A binder for this site on a bacterial antibiotic biosynthesis monooxygenase has to handle greasy and charged chemistry side by side. Leucine, methionine, proline and tryptophan offer nonpolar surface, but they lie among arginines and glutamates, which are costly to strip of water without a polar partner.

Target sequence: MHAIYFRWKVASGHEQDFERAWQELTELIRAERGGLGSRLHRCADGHYFAYAQWPSELVWAVQPEPTARMAELRNQMRACAELVDGPLRGDVVADLLVSATPE

Starting nanobody: QVQLQESGGGLVQAGGSLRLSCAASGRTFSIVTVGWFRQAPGKEREFVAAISIYGDATKYVDSVKGRFTISRDNSKNTVYLEMNSLKPEDTAVYYCGAMLWFPGLPTRPSLVDYWGQGTQVTVSS

This is the structural model for those sequences.
Amino acid sequence: MHAIYFRWKVASGHEQDFERAWQELTELIRAERGGLGSRLHRCADGHYFAYAQWPSELVWAVQPEPTARMAELRNQMRACAELVDGPLRGDVVADLLVSATPE
Amino acid sequence: QVQLQESGGGLVQAGGSLRLSCAASGRTFSIVTVGWFRQAPGKEREFVAAISIYGDATKYVDSVKGRFTISRDNSKNTVYLEMNSLKPEDTAVYYCGAMLWFPGLPTRPSLVDYWGQGTQVTVSS
Repeated sequence: MHAIYFRWKVASGHEQDFERAWQELTELIRAERGGLGSRLHRCADGHYFAYAQWPSELVWAVQPEPTARMAELRNQMRACAELVDGPLRGDVVADLLVSATPE
Repeated sequence: QVQLQESGGGLVQAGGSLRLSCAASGRTFSIVTVGWFRQAPGKEREFVAAISIYGDATKYVDSVKGRFTISRDNSKNTVYLEMNSLKPEDTAVYYCGAMLWFPGLPTRPSLVDYWGQGTQVTVSS
């Protein structure tokens, strides 16, 4: 399992636009490209970071070009934010995550 | 931010060779997917070649296939374009571009998140 980390500085007043674009883009990637999902986090200093999972580095590496909608959503995110850290990539070598809310 | 610096351009005779380098640096420095693009005078910027983070996937525009080789050295965070059998139609400013926000290869200018400043390649007949 392969993981990717990003961190952004989101422009003040654009948080909801960034979150909506990120959510829709992430849903498309999971549904259409074989991603294993992602989590977005808002920090106290106004930064955001995301953790994303893929079945393997190779599955990530051989992805086709973004669709027109994916590219549009990326452009919406770029209009709201600057990428300040990442992408940092690594293979999972130990996984001790548990669900905080068993539902 | 990623910063990209191209080098290795110059004047060369047709049939000659050049090696371009794209060095990546910056605060958010990570190994990133990089592509080479070129822009001839009066034309739009076009895709030349791209390489994945670990070098296990490559793509070339048909007009350079067999003549150009893209490679990378992650210990130097540098991507190379080895250009052989150069033709006058290869004359252009060559740019490297990074795609950071998406998985896959940056095969169109619209997919590039950060550009280098470019390096001139001139192939004389």

All structures and binding outcomes here are computational predictions, and none has been measured. Numbering is sequential along each chain and follows no antibody scheme. Mutations are always in the nanobody, and each design is compared with the working design, the best obtained up to that point.

The first design combines p.Phe29Ser in CDR1 with p.Phe102Leu in CDR3. Phe29 has no steady contact, while Phe102 rests on target Leu25, Ile29, Pro66 and Met70. The prediction for the pair is probably a better binder, and it becomes the working design. Leu102 trades target Ile29 for Arg74, and Ser29 grazes target Pro87 and Arg89. Leucine may fit this largely nonpolar patch more easily, although either mutation could be responsible.

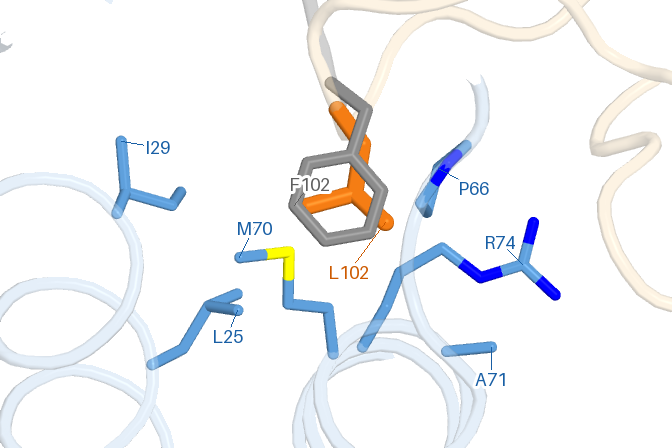
The p.Phe102Leu mutation beside target Leu25, Ile29, Pro66, Met70 and Arg74, with the old side chain gray, the new one orange and target residues blue. Only one of the repeated predictions is pictured each time, with dashes for its possible hydrogen bonds; a bond that most other predictions lack is treated as absent in the text.

In p.Ser30Ile with p.Leu111Val, the CDR1 serine only brushes target Gly86 and Pro87; the CDR3 leucine contacts target Pro66 and Ala71 and hydrogen-bonds to Arg74 through its backbone. This variant, set against the working design, is predicted to be an equivalent binder and is not retained. Ile30 finds no steady partner. Val111 loses target Ala71 but keeps Pro66 and the backbone bond, which may be why shortening is tolerated.

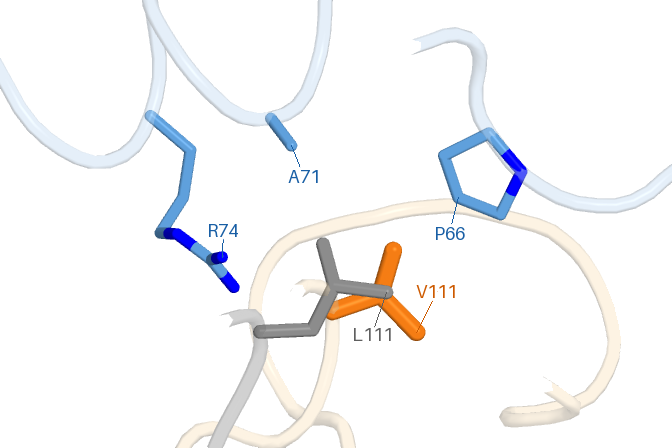
The p.Leu111Val mutation with target Pro66, Ala71 and Arg74.

The next design joins p.Ala57Gln in CDR2 to p.Pro103Gln, p.Ser110Asp and p.Tyr114Glu in CDR3. Ala57 touches target Val62, and Pro103 lies against target Trp54, Trp60 and Gln63. The Ser110 backbone bonds to target Arg74, and Tyr114 skims target Leu83. Predicted affinity stands above that of the working design, so all four are carried forward. Gln57 and Asp110 preserve the old contacts, Gln103 loses target Trp54, and Glu114 has no steady partner. The contacts do not explain the gain, though added negative charge may suit the target's arginines.

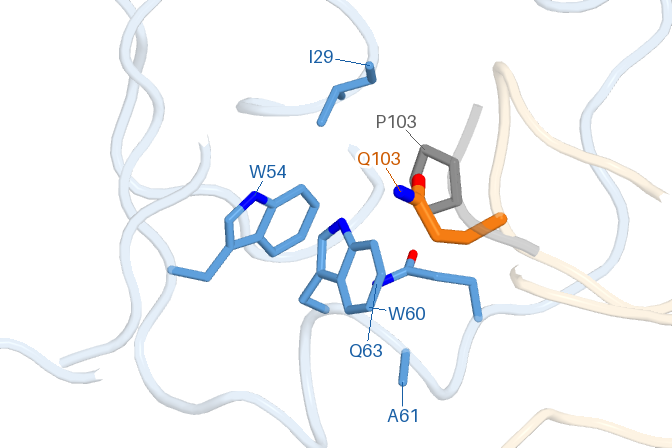
The p.Pro103Gln mutation with target Trp54, Trp60 and Gln63.

Within CDR3, p.Trp101Glu accompanies p.Asp110Tyr. Trp101 nestles among target Trp8, Arg74, Met77, Arg78 and Leu83, and Asp110 makes the backbone bond to Arg74. The change is modelled as probably neutral, and the working design stays. Glu101 forms a salt bridge with target Arg74 and touches Phe6 and Leu83, while Tyr110 settles on target Ala68 and Ala71. These gains may offset the loss of the large ring and of the salt bridge between binder Arg108 and target Glu65.

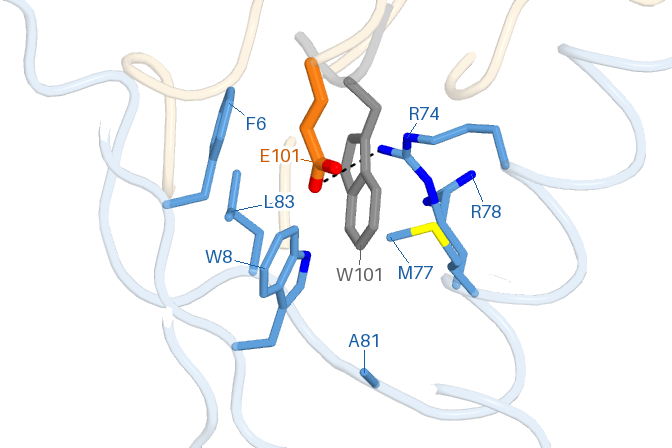
The p.Trp101Glu mutation with target Phe6, Trp8, Arg74, Met77, Arg78 and Leu83.

Another design carries p.Ser30Thr, p.Val32Asp, p.Trp101Tyr and p.Thr107Lys. In CDR1, Ser30 now rests on target Pro87 and Val32 on target Trp60. In CDR3, Trp101 fills the site just described, and Thr107 hydrogen-bonds to target Glu65 through both side chain and backbone. Against the working design, this is predicted to be a far weaker binder and is discarded. No reliable bound arrangement emerges. Placing a carboxylate against tryptophan or disrupting the threonine's bonds could be costly, but the causes cannot be separated.

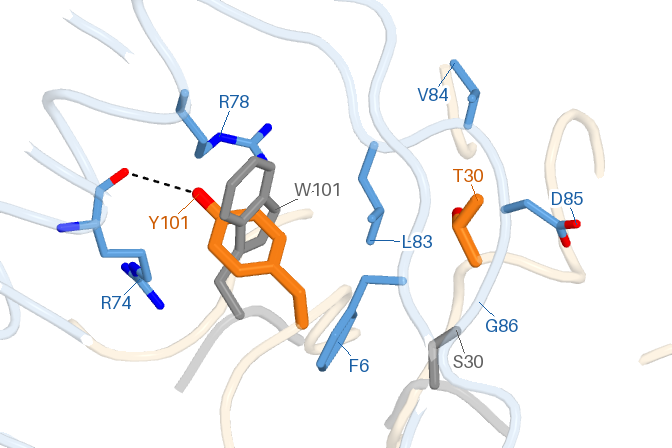
The p.Trp101Tyr and p.Ser30Thr mutations with target Phe6, Arg74, Arg78 and Leu83 through Gly86.

The pair p.Gln57Arg and p.Leu102Phe replaces a glutamine lying on target Val62 and a leucine lying on target Leu25, Pro66, Met70 and Arg74. Computed affinity falls far below that of the working design, which is kept. Arg57 bonds to the backbone of target Gln63, and Phe102 adds target Ile29. Elsewhere, binder Trp101 exchanges target Trp8 for Phe6, and binder Arg108 loses its salt bridge, suggesting that the larger residues displace CDR3.

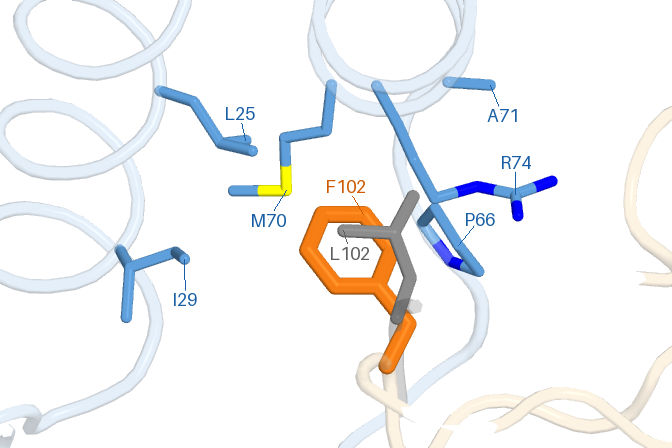
The p.Leu102Phe mutation with target Leu25, Ile29, Pro66, Met70 and Arg74.

With p.Ser29Gln and p.Asp113Tyr, the residues replaced are a serine in glancing contact with target Pro87 and Arg89 and a CDR3 aspartate salt-bridged to target Arg74 and Arg78. The prediction is probably a much worse binder, and neither mutation is kept. The complex cannot be modelled with confidence. Tyrosine cannot balance the charge of the helical arginines, a plausible cause, though Gln29 may contribute.

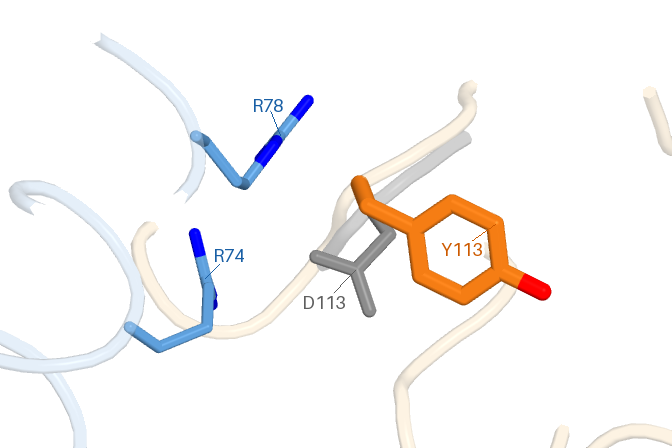
The p.Asp113Tyr mutation, laid onto the working design's pose, with target Arg74 and Arg78.

The combination of p.Ser30Phe and p.Asp113Gln alters the serine on target Pro87 and the same arginine-bound aspartate. Relative to the working design, the variant is a weaker predicted binder and is set aside. Phe30 spreads over target Leu83 through Gly86. Gln113 still touches both arginines but forms no salt bridge, so proximity without charge may be insufficient.

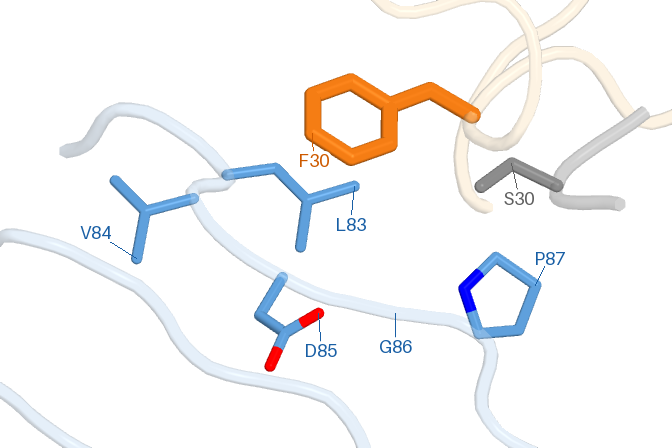
The p.Ser30Phe mutation with target Leu83 through Pro87.

In p.Ile53Val with p.Thr107Lys, the CDR2 isoleucine has no steady contact and the threonine is hydrogen-bonded to target Glu65. Expected affinity stands far below that of the working design, and the pair is dropped. Val53 reaches target Trp60. Lys107 lies against target Glu65 without hydrogen bond or salt bridge, and binder Arg108 loses its own bridge there. An opposite charge seems a poor substitute for a short, well-placed hydroxyl.

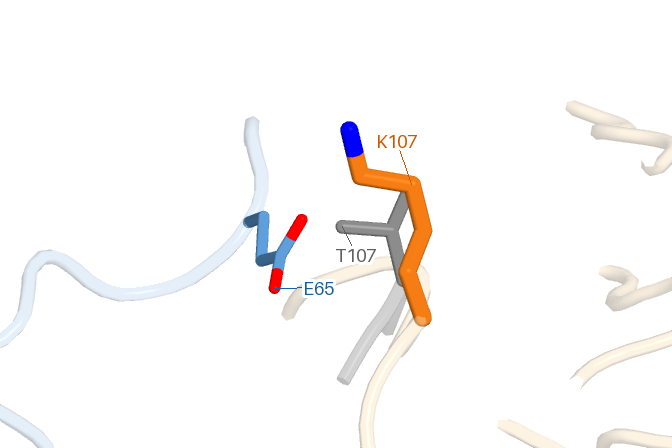
The p.Thr107Lys mutation with target Glu65.

The mutations p.Val32Leu and p.Leu102Trp enlarge the valine on target Trp60 and the leucine in the target's Leu25 and Met70 patch. The result is computed to be probably a worse binder and is not adopted. Leu32 adds target Pro87. Trp102 leaves target Leu25 and Met70, reaches Ile29 and Arg33, and bonds to the Pro64 backbone. The indole may be too large to sit where leucine does.

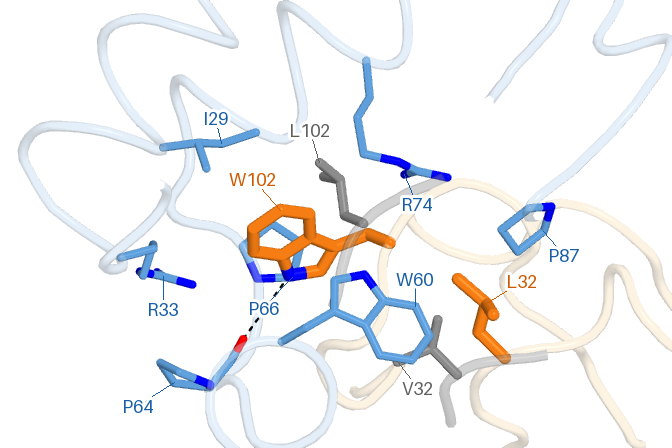
The p.Leu102Trp and p.Val32Leu mutations with target Ile29, Arg33, Trp60, Pro64, Pro66, Arg74 and Pro87.

Next, p.Leu102Phe is paired with p.Thr107Ser, changing that same leucine and the threonine bonded to target Glu65. Compared with the working design, the variant is predicted to bind more weakly and is rejected. Both new residues keep their predecessors' partners, so the contacts leave the decline unexplained. Threonine's methyl group may help hold the loop in shape.

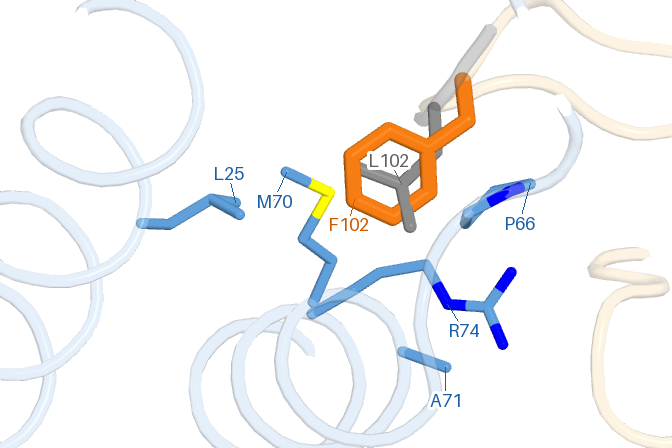
The p.Leu102Phe mutation with target Leu25, Pro66, Met70, Ala71 and Arg74.

A further design combines p.Ser30Phe with p.Gly104Ser. Ser30 sits on target Pro87, and Gly104 in CDR3 passes lightly by target Gln63, Pro64 and Pro66. Modelled affinity lies far below that of the working design, which remains in place. Phe30 covers target Leu83 through Asp85, and Ser104 bonds to the backbone of target Pro64 and presses on Pro66. Binder Met99 loses target Pro66 and binder Leu102 loses target Met70, perhaps because the loop needs glycine's small size or flexibility.

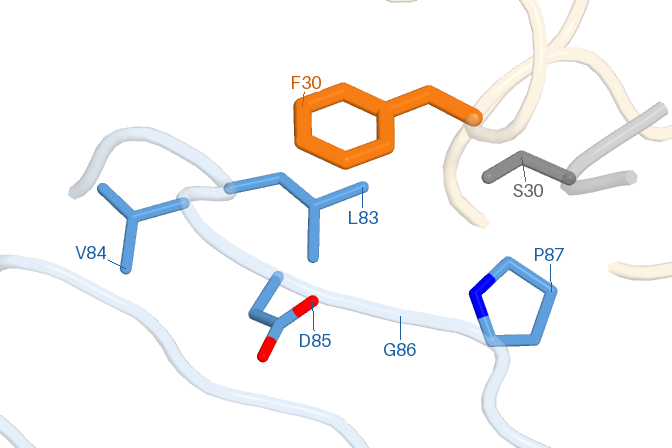
The p.Ser30Phe mutation with target Leu83, Val84, Asp85, Gly86 and Pro87.

The set p.Ile53Thr, p.Leu105Phe, p.Thr107Ser and p.Arg108Gly mostly concerns CDR3. Ile53 lacks a steady partner, Leu105 grazes target Gln63 and Glu65, and Thr107 and Arg108 hold Glu65 by hydrogen bonds and a salt bridge. The prediction is probably a worse binder, so none is retained. Thr53 and Gly108 make no steady contact, Phe105 stays peripheral, and Ser107 keeps only the side-chain bond. A looser hold on target Glu65 is a likely contributor.

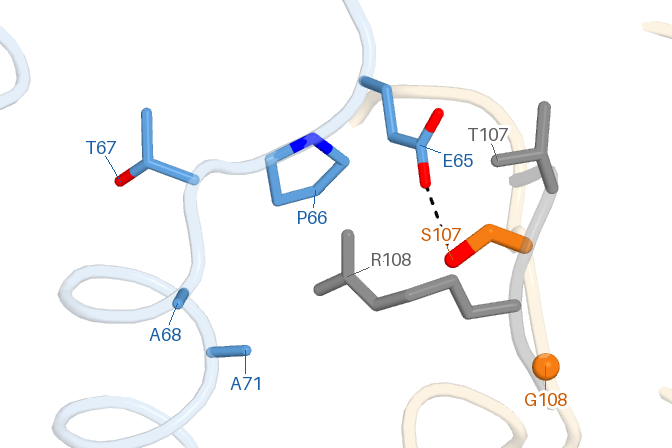
The p.Thr107Ser and p.Arg108Gly mutations with target Glu65 through Ala68 and Ala71.

In p.Ser52Gly with p.Leu102Phe, the CDR2 serine has no steady contact, while the leucine touches target Leu25, Pro66, Met70 and Arg74. This variant is modelled as equivalent in binding to the working design, which is unchanged. Gly52 also lacks a partner, and Phe102 exchanges target Met70 for Ile29. Phenylalanine thus appears tolerable in some settings, and its companion mutations may account for part of the earlier declines.

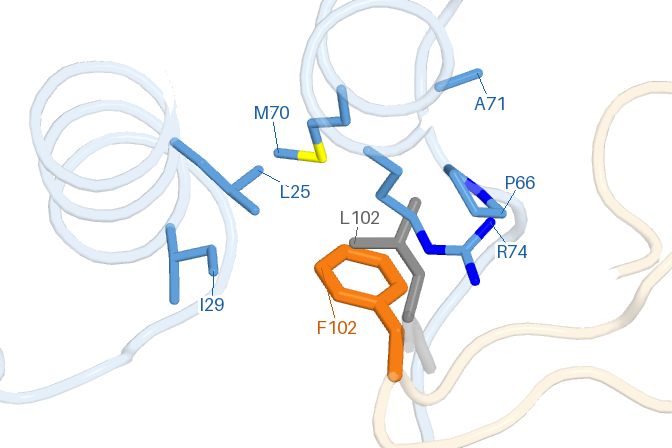
The p.Leu102Phe mutation with target Leu25, Ile29, Pro66, Met70, Ala71 and Arg74.

The pair p.Ser30Tyr and p.Gln103Glu changes the serine on target Pro87 and the glutamine on target Trp60 and Gln63. Predicted affinity stands below that of the working design, and neither is carried forward. Tyr30 hydrogen-bonds to target Asp85 and extends along the chain to Leu88. Glu103 contacts target Ile4, Trp54 and Trp60, with a backbone bond to Arg33, while binder Leu102 loses target Met70. Burying a carboxylate among nonpolar groups may cost more than the new contacts return.

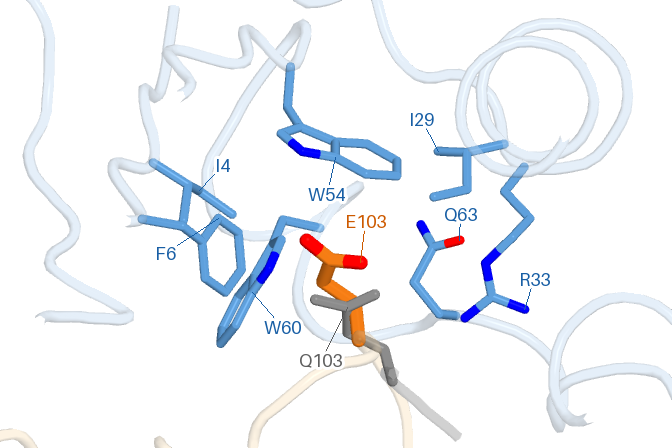
The p.Gln103Glu mutation with target Ile4, Arg33, Trp54, Trp60 and Gln63.

In CDR1, p.Val32Thr and p.Thr33Ala replace the valine on target Trp60 and a threonine with no steady contact. The pair is predicted to give probably a much better binder and becomes the working design. Neither new residue touches the target steadily, though binder Tyr54 gains target Pro87. The contacts hardly explain so large a change, which may reflect how the binder's loops settle against one another.

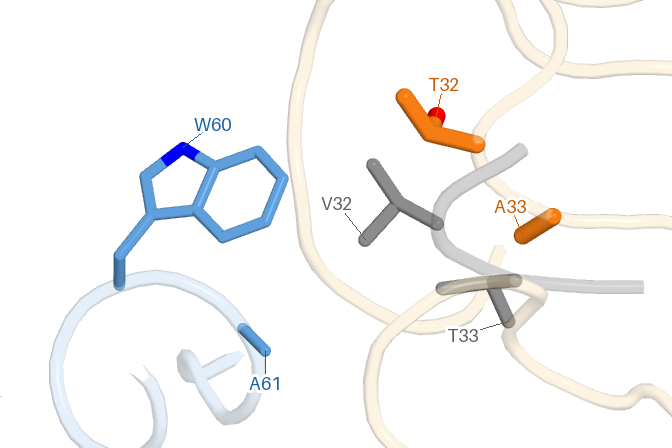
The p.Val32Thr and p.Thr33Ala mutations with target Trp60 and Ala61.

On this background, p.Gly55Ile in CDR2 joins p.Gln103Leu, p.Arg108Asn and p.Asp113Tyr. Gly55 skims target Ala61 and Val62, and Gln103 lies on target Trp60, Ala61 and Gln63. Arg108 pairs with target Glu65, and Asp113 with target Arg74 and Arg78. Set against the working design, this is a far weaker predicted binder and is discarded. No dependable complex is obtained. Removing charged partners from both the glutamate and the arginines is a plausible cause, although no mutation is isolated.

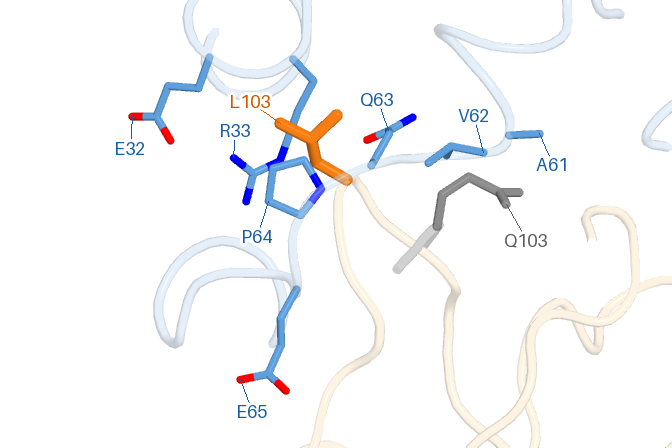
The p.Gln103Leu mutation, laid onto the working design's pose, with target Glu32, Arg33 and Ala61 through Glu65.

The best design overall carries p.Phe29Ser, p.Val32Thr, p.Thr33Ala, p.Ala57Gln, p.Phe102Leu, p.Pro103Gln, p.Ser110Asp and p.Tyr114Glu. It has a confidently modelled interface and is predicted to bind far better than the starting nanobody.

Its sequence: QVQLQESGGGLVQAGGSLRLSCAASGRTSSITAVGWFRQAPGKEREFVAAISIYGDQTKYVDSVKGRFTISRDNSKNTVYLEMNSLKPEDTAVYYCGAMLWLQGLPTRPDLVDEWGQGTQVTVSS

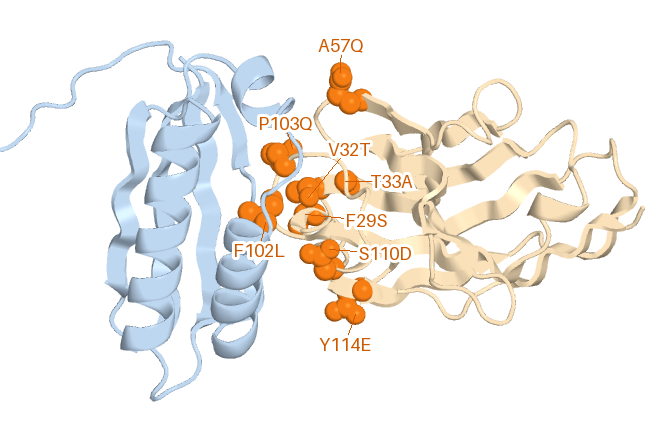
The final complex, with the target pale blue, the binder pale orange and side chains that differ from the start as orange spheres.

The predictions favor a CDR3 that combines nonpolar packing with well-placed polar partners, although every inference rests on mutations made in combination. Binder Trp101 fills the site around target Trp8, Met77 and Leu83, where glutamate is tolerated alongside Tyr110. Position 102 suits a medium-sized hydrophobe against target Leu25, Pro66 and Met70, and neutral Gln103 suits target Trp60 and Gln63. Target Arg74 and Arg78 call for acid, supplied by Asp113 and, in the best design, by Glu114 at Arg78. Target Glu65 is best served by Thr107 with Arg108, though one design loses that salt bridge without a net penalty. In CDR1, the favored design has small residues at 29, 30, 32 and 33.

The predictions argue against designs with an aromatic residue at binder position 30, tryptophan at 102, glutamate at 103, serine at 104, lysine or serine at 107, or no charge at 113. Added bulk and extra contacts often accompany weaker predicted binding here, so fit and charge pairing appear to be the better guides.